Client: The target is an MPN domain-containing protein from an Actinomycetes bacterium, possibly just one domain of it.

Target sequence: MTLRIRADIVTKILEQSRAEYPDECCGVILGPEGSDSAVELKPMINAAHSPTFYEFDSKDLLALYRELDEKSKEIVVVYHSHTETQAYPSRTDIAYASEPNAHYVLVSTRKEIAPETEFRSYRIIDGEVTEEPVEIITTP

Starting nanobody: EVQLVESGGGLVQAGGSLRLFCAASGFTISKANMAWLRQAPGKRREWVALIQIRGKKFYADSVKDRFTISRDNAKNTVSLQMNSLKPEDTAIYFCARLTPRARRLWGQGTQVTVSS

This is the structural model for those sequences.
């Protein structure tokens, strides 16, 4: 599988991750139901307020599910940042990955790595992590 | 096969209590955000309560301090304790899995009717 994602969305995720440093940032990217099209960025508040863990804010999560139901959308990407470690899912991230059809995207804001090389996408199926290519596209 | 089956609804007088249950099969509730929603006649489906994977709970303002969401991981069930019931709580109550496709994972619901 390959994640296709617009360059402007990638830029906004990277900006979010830097702005929320030293805390992890998180959010989702929505698309039309059944499409696998990651087109609508929805940044979310990290309710954990932590540099090593994330949890979606309850109000954001409620609003999100209301929107999904009302507008026939689905979550295509779940993303968060790491602040001191590589862009790879932690044991906790793997344990709580509950949707095999979602793309799990990680970014890292650690200093010794170029930011653009630490934007990665994974599939997490029954605890098994597989990295997938990221194809950065421009809007038509 | 993923299923959610709601039960425990019924007729109750105002001020009374009911406990709703949601039995989950085909997935593990400890790995999902779970919720109760309700739909009153002629109204849109609305949010009632949420329990997150790590146990944090959230309630709509209209039910806060009266309703309690809980889950039993050993039985793979979610419950909603409803106290001090009011006629405006009359609705069909739905249990839902709140993952990327959660809106497709609710059953027929269970009717709660609160008489005045």
């Amino acid at each position: 599988m390959t994640l296709r994602i617009r360059a402007d969305i990638v830029t906004k995720i990277l900006e979010q991750s830097r702005a929320e440093y030293p805390d992890e940032c998180c959010g989702v990217i929505l698309g039309p139901e059944g499409s696998d099209s990651a087109v609508e960025l929805k940044p979310m508040i990290n309710a954990a307020h932590s540099p090593t863990f994330y949890e979606f804010d309850s109000k954001d999560l409620l609003a999100l599910y209301r929107e999904l139901d009302e507008k026939s959308k689905e979550i295509v990407v779940v993303y968060h940042s790491h602040t001191e470690t590589q862009a790879y899912p932690s044991r906790t991230d793997i344990a709580y990955a509950s949707e095999p059809n979602a793309h799990y995207v990680l970014v890292s804001t650690r200093k010794e790595i170029a930011p653009e090389t630490e934007f990665r996408s994974y599939r997490i199926i029954d605890g098994e992590v597989t990295e997938e290519p990221v194809e950065i596209i421009t809007t038509p | 096969e993923v299923q959610l089956v709601e039960s425990g609804g019924g007729l109750v007088q105002a001020g009374g209590s009911l406990r709703l249950f949601c039995a989950a099969s085909g997935f593990t509730i400890s790995k999902a955000n779970m919720a109760w929603l309700r739909q009153a006649p002629g109204k849109r489906r609305e949010w009632v309560a949420l329990i997150q994977i790590r146990g944090k709970k959230f309630y709509a303002d209209s039910v806060k301090d009266r309703f309690t969401i809980s889950r039993d991981n050993a039985k793979n069930t979610v419950s909603l304790q409803m106290n001090s019931l009011k006629p405006e709580d009359t609705a069909i109550y739905f249990c839902a899995r709140l993952t990327p496709r959660a809106r497709r994972l609710w059953g027929q619901g269970t009717q709660v009717t609160v008489s005045s």

Which site are we discussing?

Consultant: It spans the target's helical stretches S58 to E70 and T92 to Y96, strand residues including I75 and V78, and nearby loops. Numbering is sequential along each chain, without an antibody scheme. All structures and effects here are computed, and none comes from experiment.

Client: The starting binder has no reliable pose, so its residues have no assignable contacts. What is the expected affinity change for K31R, in CDR1?

Consultant: None to speak of. One positive side chain replaces another and the pose stays uncertain. The starting sequence remains our reference, the best design so far.

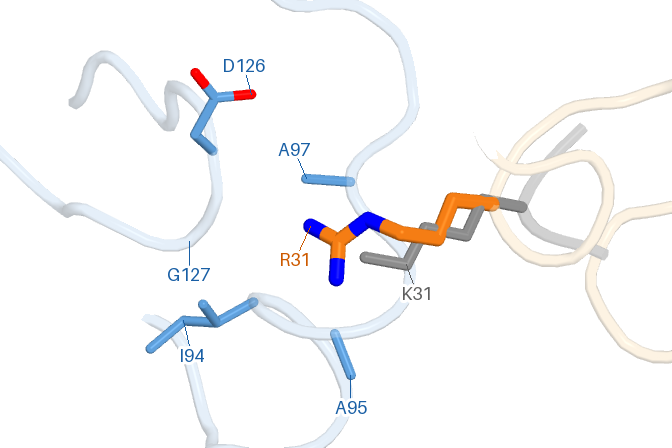
K31R near target I94, A95 and D126, with the old side chain gray, the new one orange and target residues blue. In every panel, a dashed line is a polar contact in that particular model; the text follows the consensus of the predictions, so the two can differ.

Client: What's the predicted effect of L50V, in CDR2?

Consultant: Neutral. The shorter side chain brings no dependable pose, so this says little about what the position prefers.

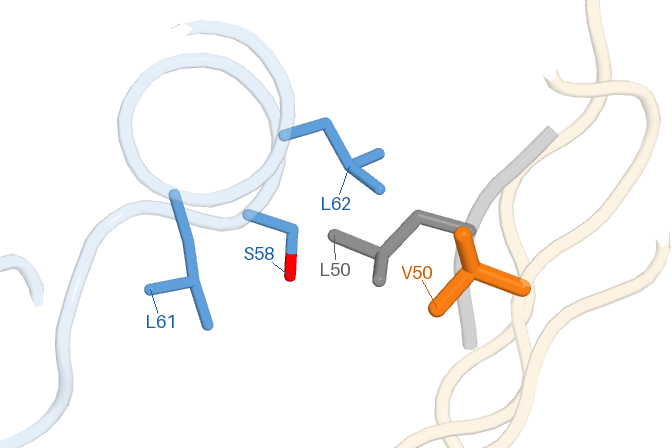
L50V with target S58, L61 and L62.

Client: Does R101Q, in CDR3, give better predicted affinity than the reference has?

Consultant: No, about equal affinity. With the charge removed, the binder still has no settled placement. The reference stays.

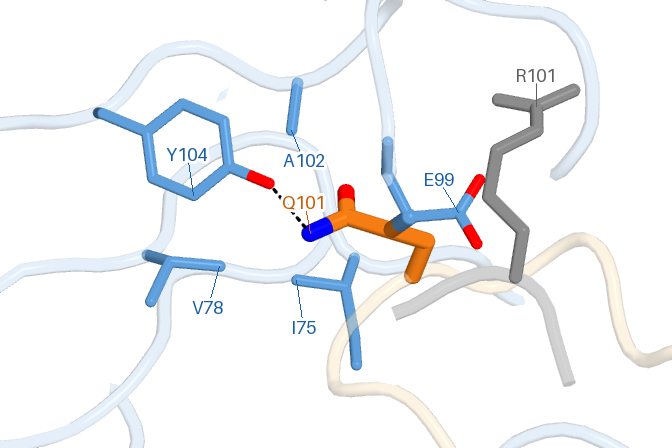
R101Q with target I75, V78 and E99, the old binder laid onto the new pose.

Client: Summarise the modelled consequence of F58Y+P100A, in CDR2 and CDR3.

Consultant: Greatly enhanced binding, and this becomes the reference. A credible pose appears, with binder Y58 against target S58, K59 and L62. Binder A100 rests on target I75 and E99, and its backbone hydrogen-bonds to I75's backbone and to E99. Replacing proline frees a backbone NH and loosens the loop, which may permit this, but the edits come together and neither can take sole credit.

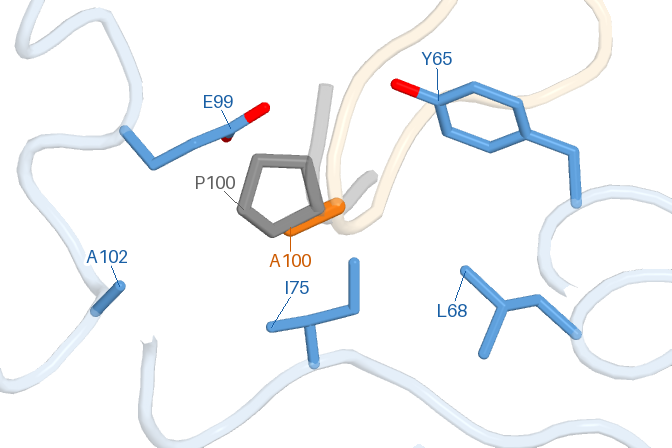
P100A with target Y65, I75 and E99.

Client: Binder R103, in CDR3, forms a salt bridge with target E33. Evaluate the predicted effect of R103K.

Consultant: No discernible effect on affinity, so it isn't kept. Lysine only grazes E33, while binder W47 and R104 gain contact with target R66 and D69. Either the bridge matters little or those gains offset it.

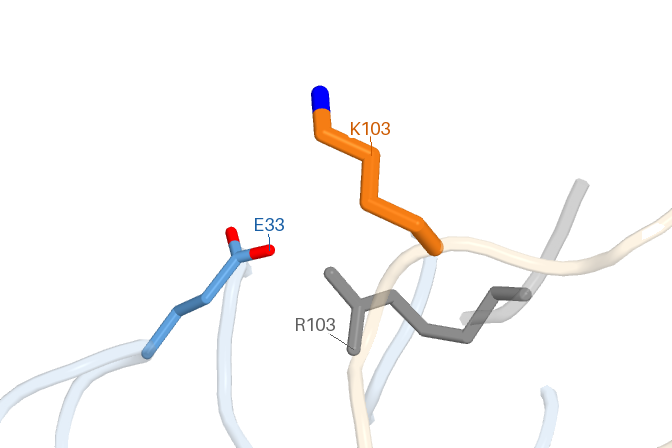
R103K with target E33, the old binder laid onto the new pose.

Client: Binder R54, in CDR2, lies against target F53 and Y96, hydrogen-bonds to Y54's backbone and pairs with D93. How does R54D affect the computed favourability of binding?

Consultant: It goes down sharply, and the pose becomes unreliable. Aspartate probably repels target D93 and is too short to cover the aromatic rings. We keep arginine.

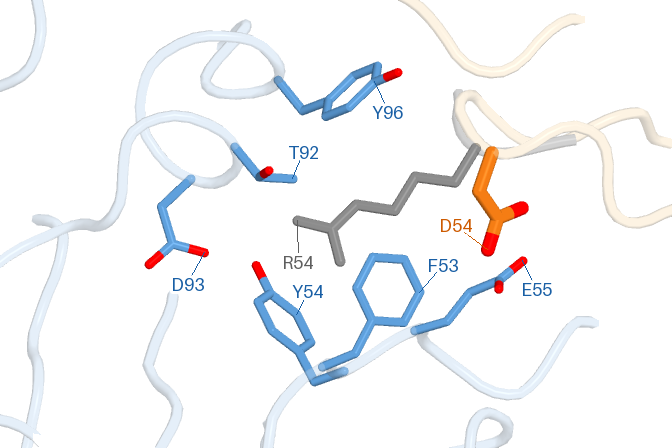
R54D with target F53, D93 and Y96, the variant laid onto the earlier pose.

Client: Binder L98, in CDR3, sits against target Y65. What is the expected affinity change for L98Y?

Consultant: A decrease, so leucine stays. Tyrosine touches the same Y65 and finds no new partner. The larger, stiffer ring may fit less well, though the contacts don't show why.

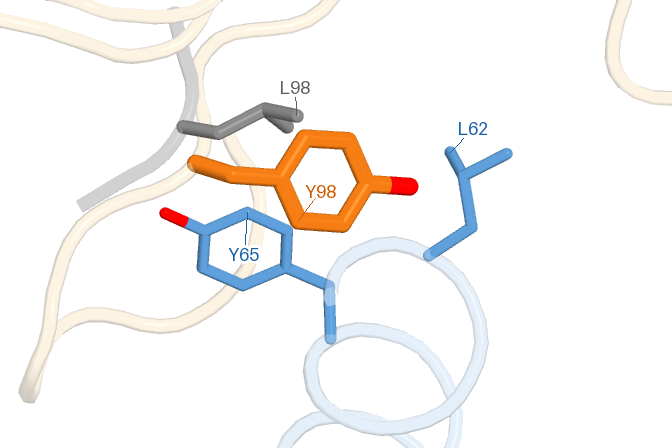
L98Y with target L62 and Y65.

Client: Binder Y58 covers target S58, K59 and L62, and binder A100 holds target I75 and E99. What's the predicted effect of Y58K+A100K?

Consultant: Negative, strongly so, and the pair is dropped. No trustworthy pose remains. Lysine at 58 could repel target K59, and lysine at 100 could put a charge against hydrophobic I75. Either or both may be responsible.

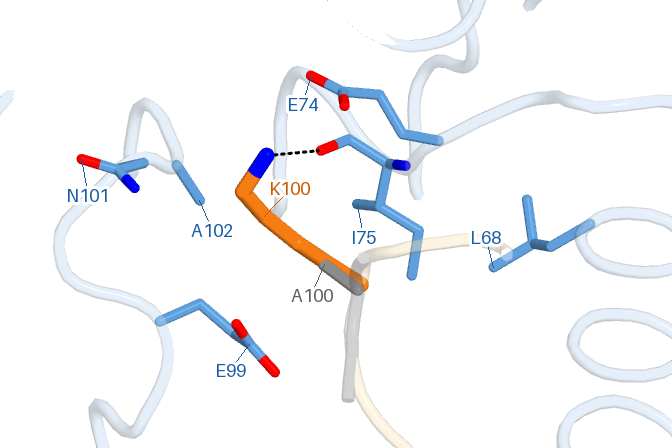
A100K with target L68, I75 and E99.

Client: Binder L50 touches target S58 and L62. Does L50Y give better predicted affinity than the reference has?

Consultant: No, far poorer affinity, and the model no longer places the binder with confidence. A rigid ring is probably too bulky against this helix. The reference stands.

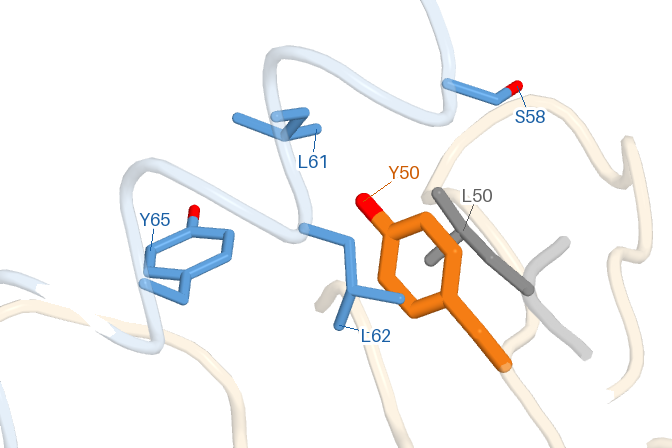
L50Y with target S58, L61, L62 and Y65.

Client: Take that same leucine together with binder T99, in CDR3, which only brushes target Y65, L68 and E99. Summarise the modelled consequence of L50M+T99S.

Consultant: Essentially unaltered binding, so neither edit is adopted. M50 keeps target S58 and L62 and also reaches L61 and Y65, while S99 stays marginal. Flexible methionine seems to fit where tyrosine cannot, but touching more residues brings no net gain here.

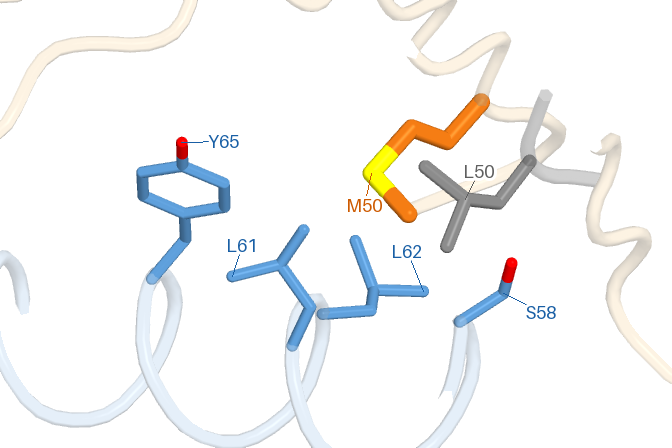
L50M with target S58, L61, L62 and Y65.

Client: Evaluate the predicted effect of L50V+A100P, which changes the binder residue on target S58 and L62 and the one bonded to target I75 and E99.

Consultant: Affinity decreases steeply and no convincing pose survives, so we discard it. Returning proline removes a backbone NH, which fits the idea that position 100 needs one. Valine may also contribute, since its earlier neutral result comes from a binder with no pose to lose.

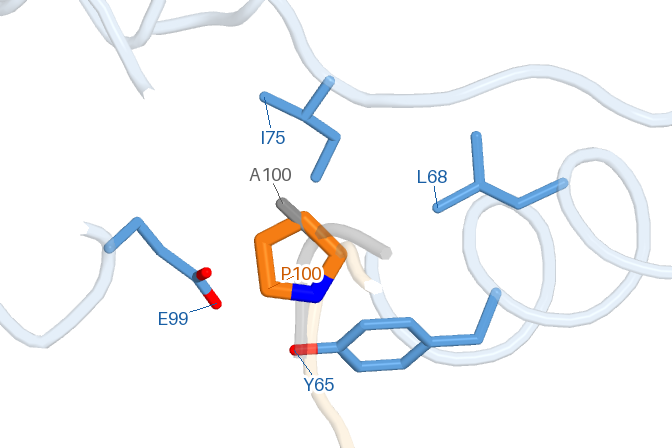
A100P with target Y65, I75 and E99, the variant laid onto the earlier pose.

Client: Binder S30, in CDR1, has no lasting target contact, and binder I53, in CDR2, leans on target Y96. How does S30L+I53L affect the computed favourability of binding?

Consultant: It is practically unaffected, and the reference stays. L30 finds no steady partner, and L53 still meets Y96, which seems to accept either aliphatic shape.

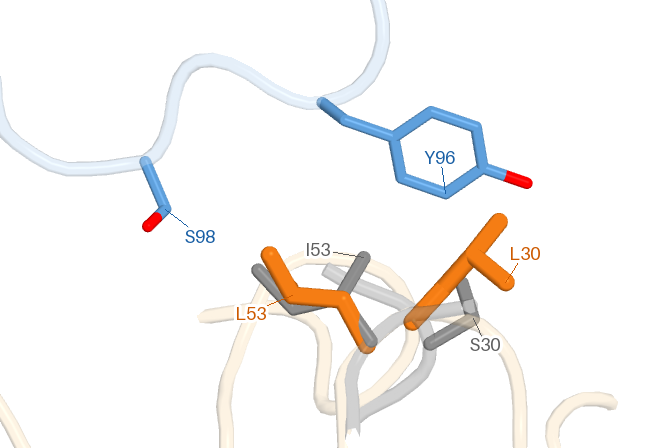
I53L and S30L, with target Y96 and S98.

Client: Back to binder R54, with its packing on target F53 and Y96 and its bonds to Y54 and D93. What is the expected affinity change for R54W?

Consultant: A decrease, so arginine stays. Tryptophan touches target F53, E55 and Y96 but loses the hydrogen bond and salt bridge. Retaining the packing may explain why it suffers less than aspartate, while arginine supplies both packing and polar bonds.

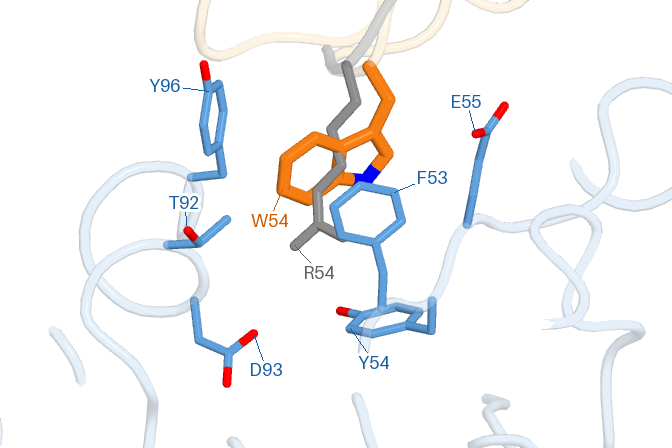
R54W with target F53, E55, D93 and Y96.

Client: Binder A100 has packing and backbone bonds with target I75 and E99. What's the predicted effect of A100F?

Consultant: Positive, and it becomes the reference. F100 preserves those contacts and extends to target V78 and A102, probably filling hydrophobic space that alanine leaves empty. Elsewhere, binder K31 gains a backbone hydrogen bond to target S98 and binder W47 meets target R66. Binder N33 loses its bond to target Y65, and binder L50 leaves target S58.

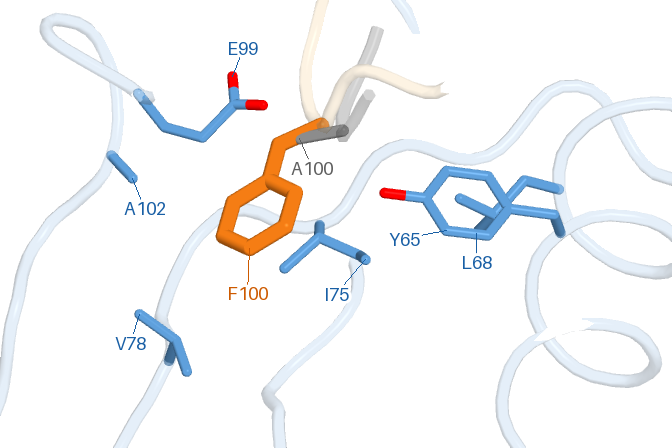
A100F with target I75, V78, E99 and A102.

Client: With F100 in place, binder L98 still contacts target Y65. Does L98Y now give better predicted affinity than the reference has?

Consultant: No, poorer affinity again. Y98 still touches Y65. Binder N33 regains target Y65 and binder R104 meets target D69, while binder W47 loses target R66. Those shifts offer no clear explanation, but both backgrounds favor leucine, which we keep.

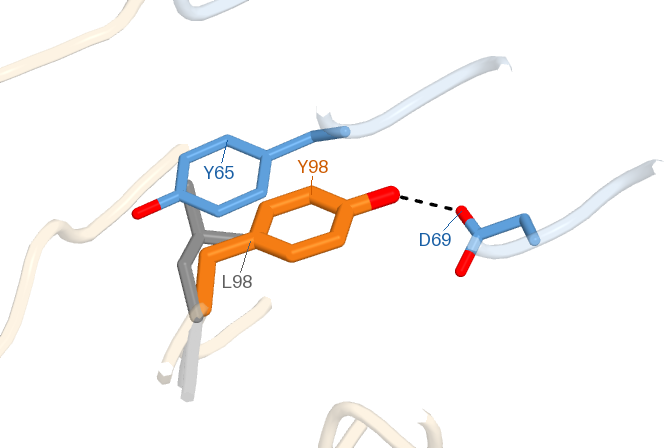
L98Y with target Y65 and D69.

Client: Binder R104, in CDR3, makes only glancing contact with target D69. Summarise the modelled consequence of R104M.

Consultant: Enhanced binding, making this the reference. M104 settles against target D69, which now forms a salt bridge with the binder's framework R45. Binder N33 packs against and hydrogen-bonds to target Y65, while F100 loses target A102. Removing a poorly engaged positive charge may let R45 pair with D69 instead.

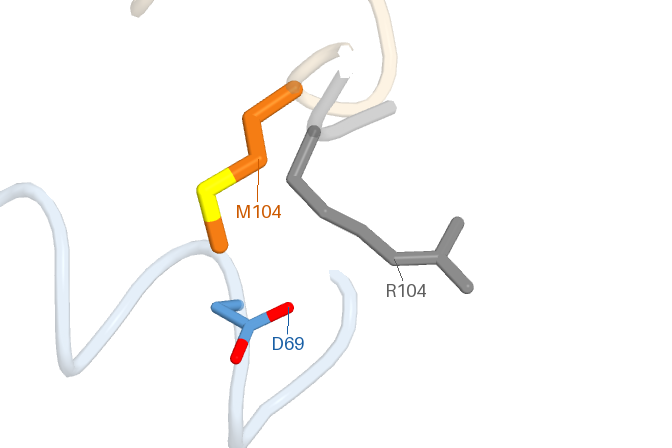
R104M with target D69.

Client: Which design is best overall?

Consultant: The one carrying F58Y+P100F+R104M relative to the start. It has a confident interface and far better predicted binding.

Its sequence: EVQLVESGGGLVQAGGSLRLFCAASGFTISKANMAWLRQAPGKRREWVALIQIRGKKYYADSVKDRFTISRDNAKNTVSLQMNSLKPEDTAIYFCARLTFRARMLWGQGTQVTVSS

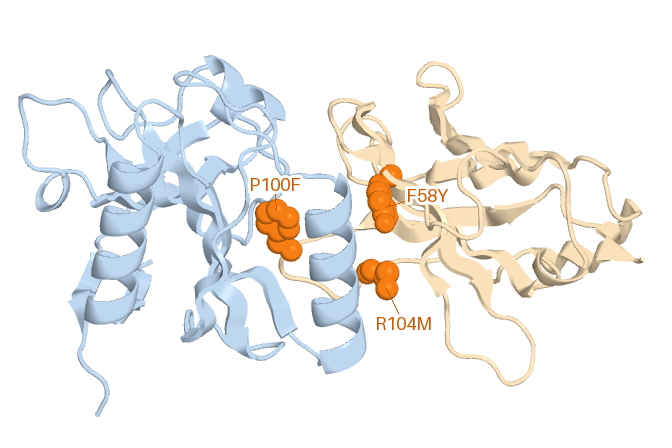
The whole final complex, with the target pale blue, the binder pale orange and side chains that differ from the start as orange spheres.

Client: What does this target want from a binder?

Consultant: The predictions favor a hydrophobic side chain at binder position 100, phenylalanine being the best tried, that reaches target I75 and V78 while its backbone bonds to I75 and E99. Along the target helix bearing L62 and Y65, they favor leucine or methionine at binder 50 and leucine at 98, with binder W47, Y58 and N33 completing that face. At binder 54 they prefer arginine against target F53 and Y96, although its D93 bridge is absent from the final model.

Target acids pair with binder arginines: E70 with R44, D69 with R45, D36 and E74 with R101, and E33 with R103. Those pairs are mostly untested, and the last seems dispensable. Opposite charge alone is no guarantee, since methionine outperforms arginine at binder 104 beside target D69.

The predictions argue against tyrosine at binder 50 or 98 and aspartate or tryptophan at 54. Proline at 100 and lysine at 58 or 100 also look best avoided, though that evidence comes only from paired edits.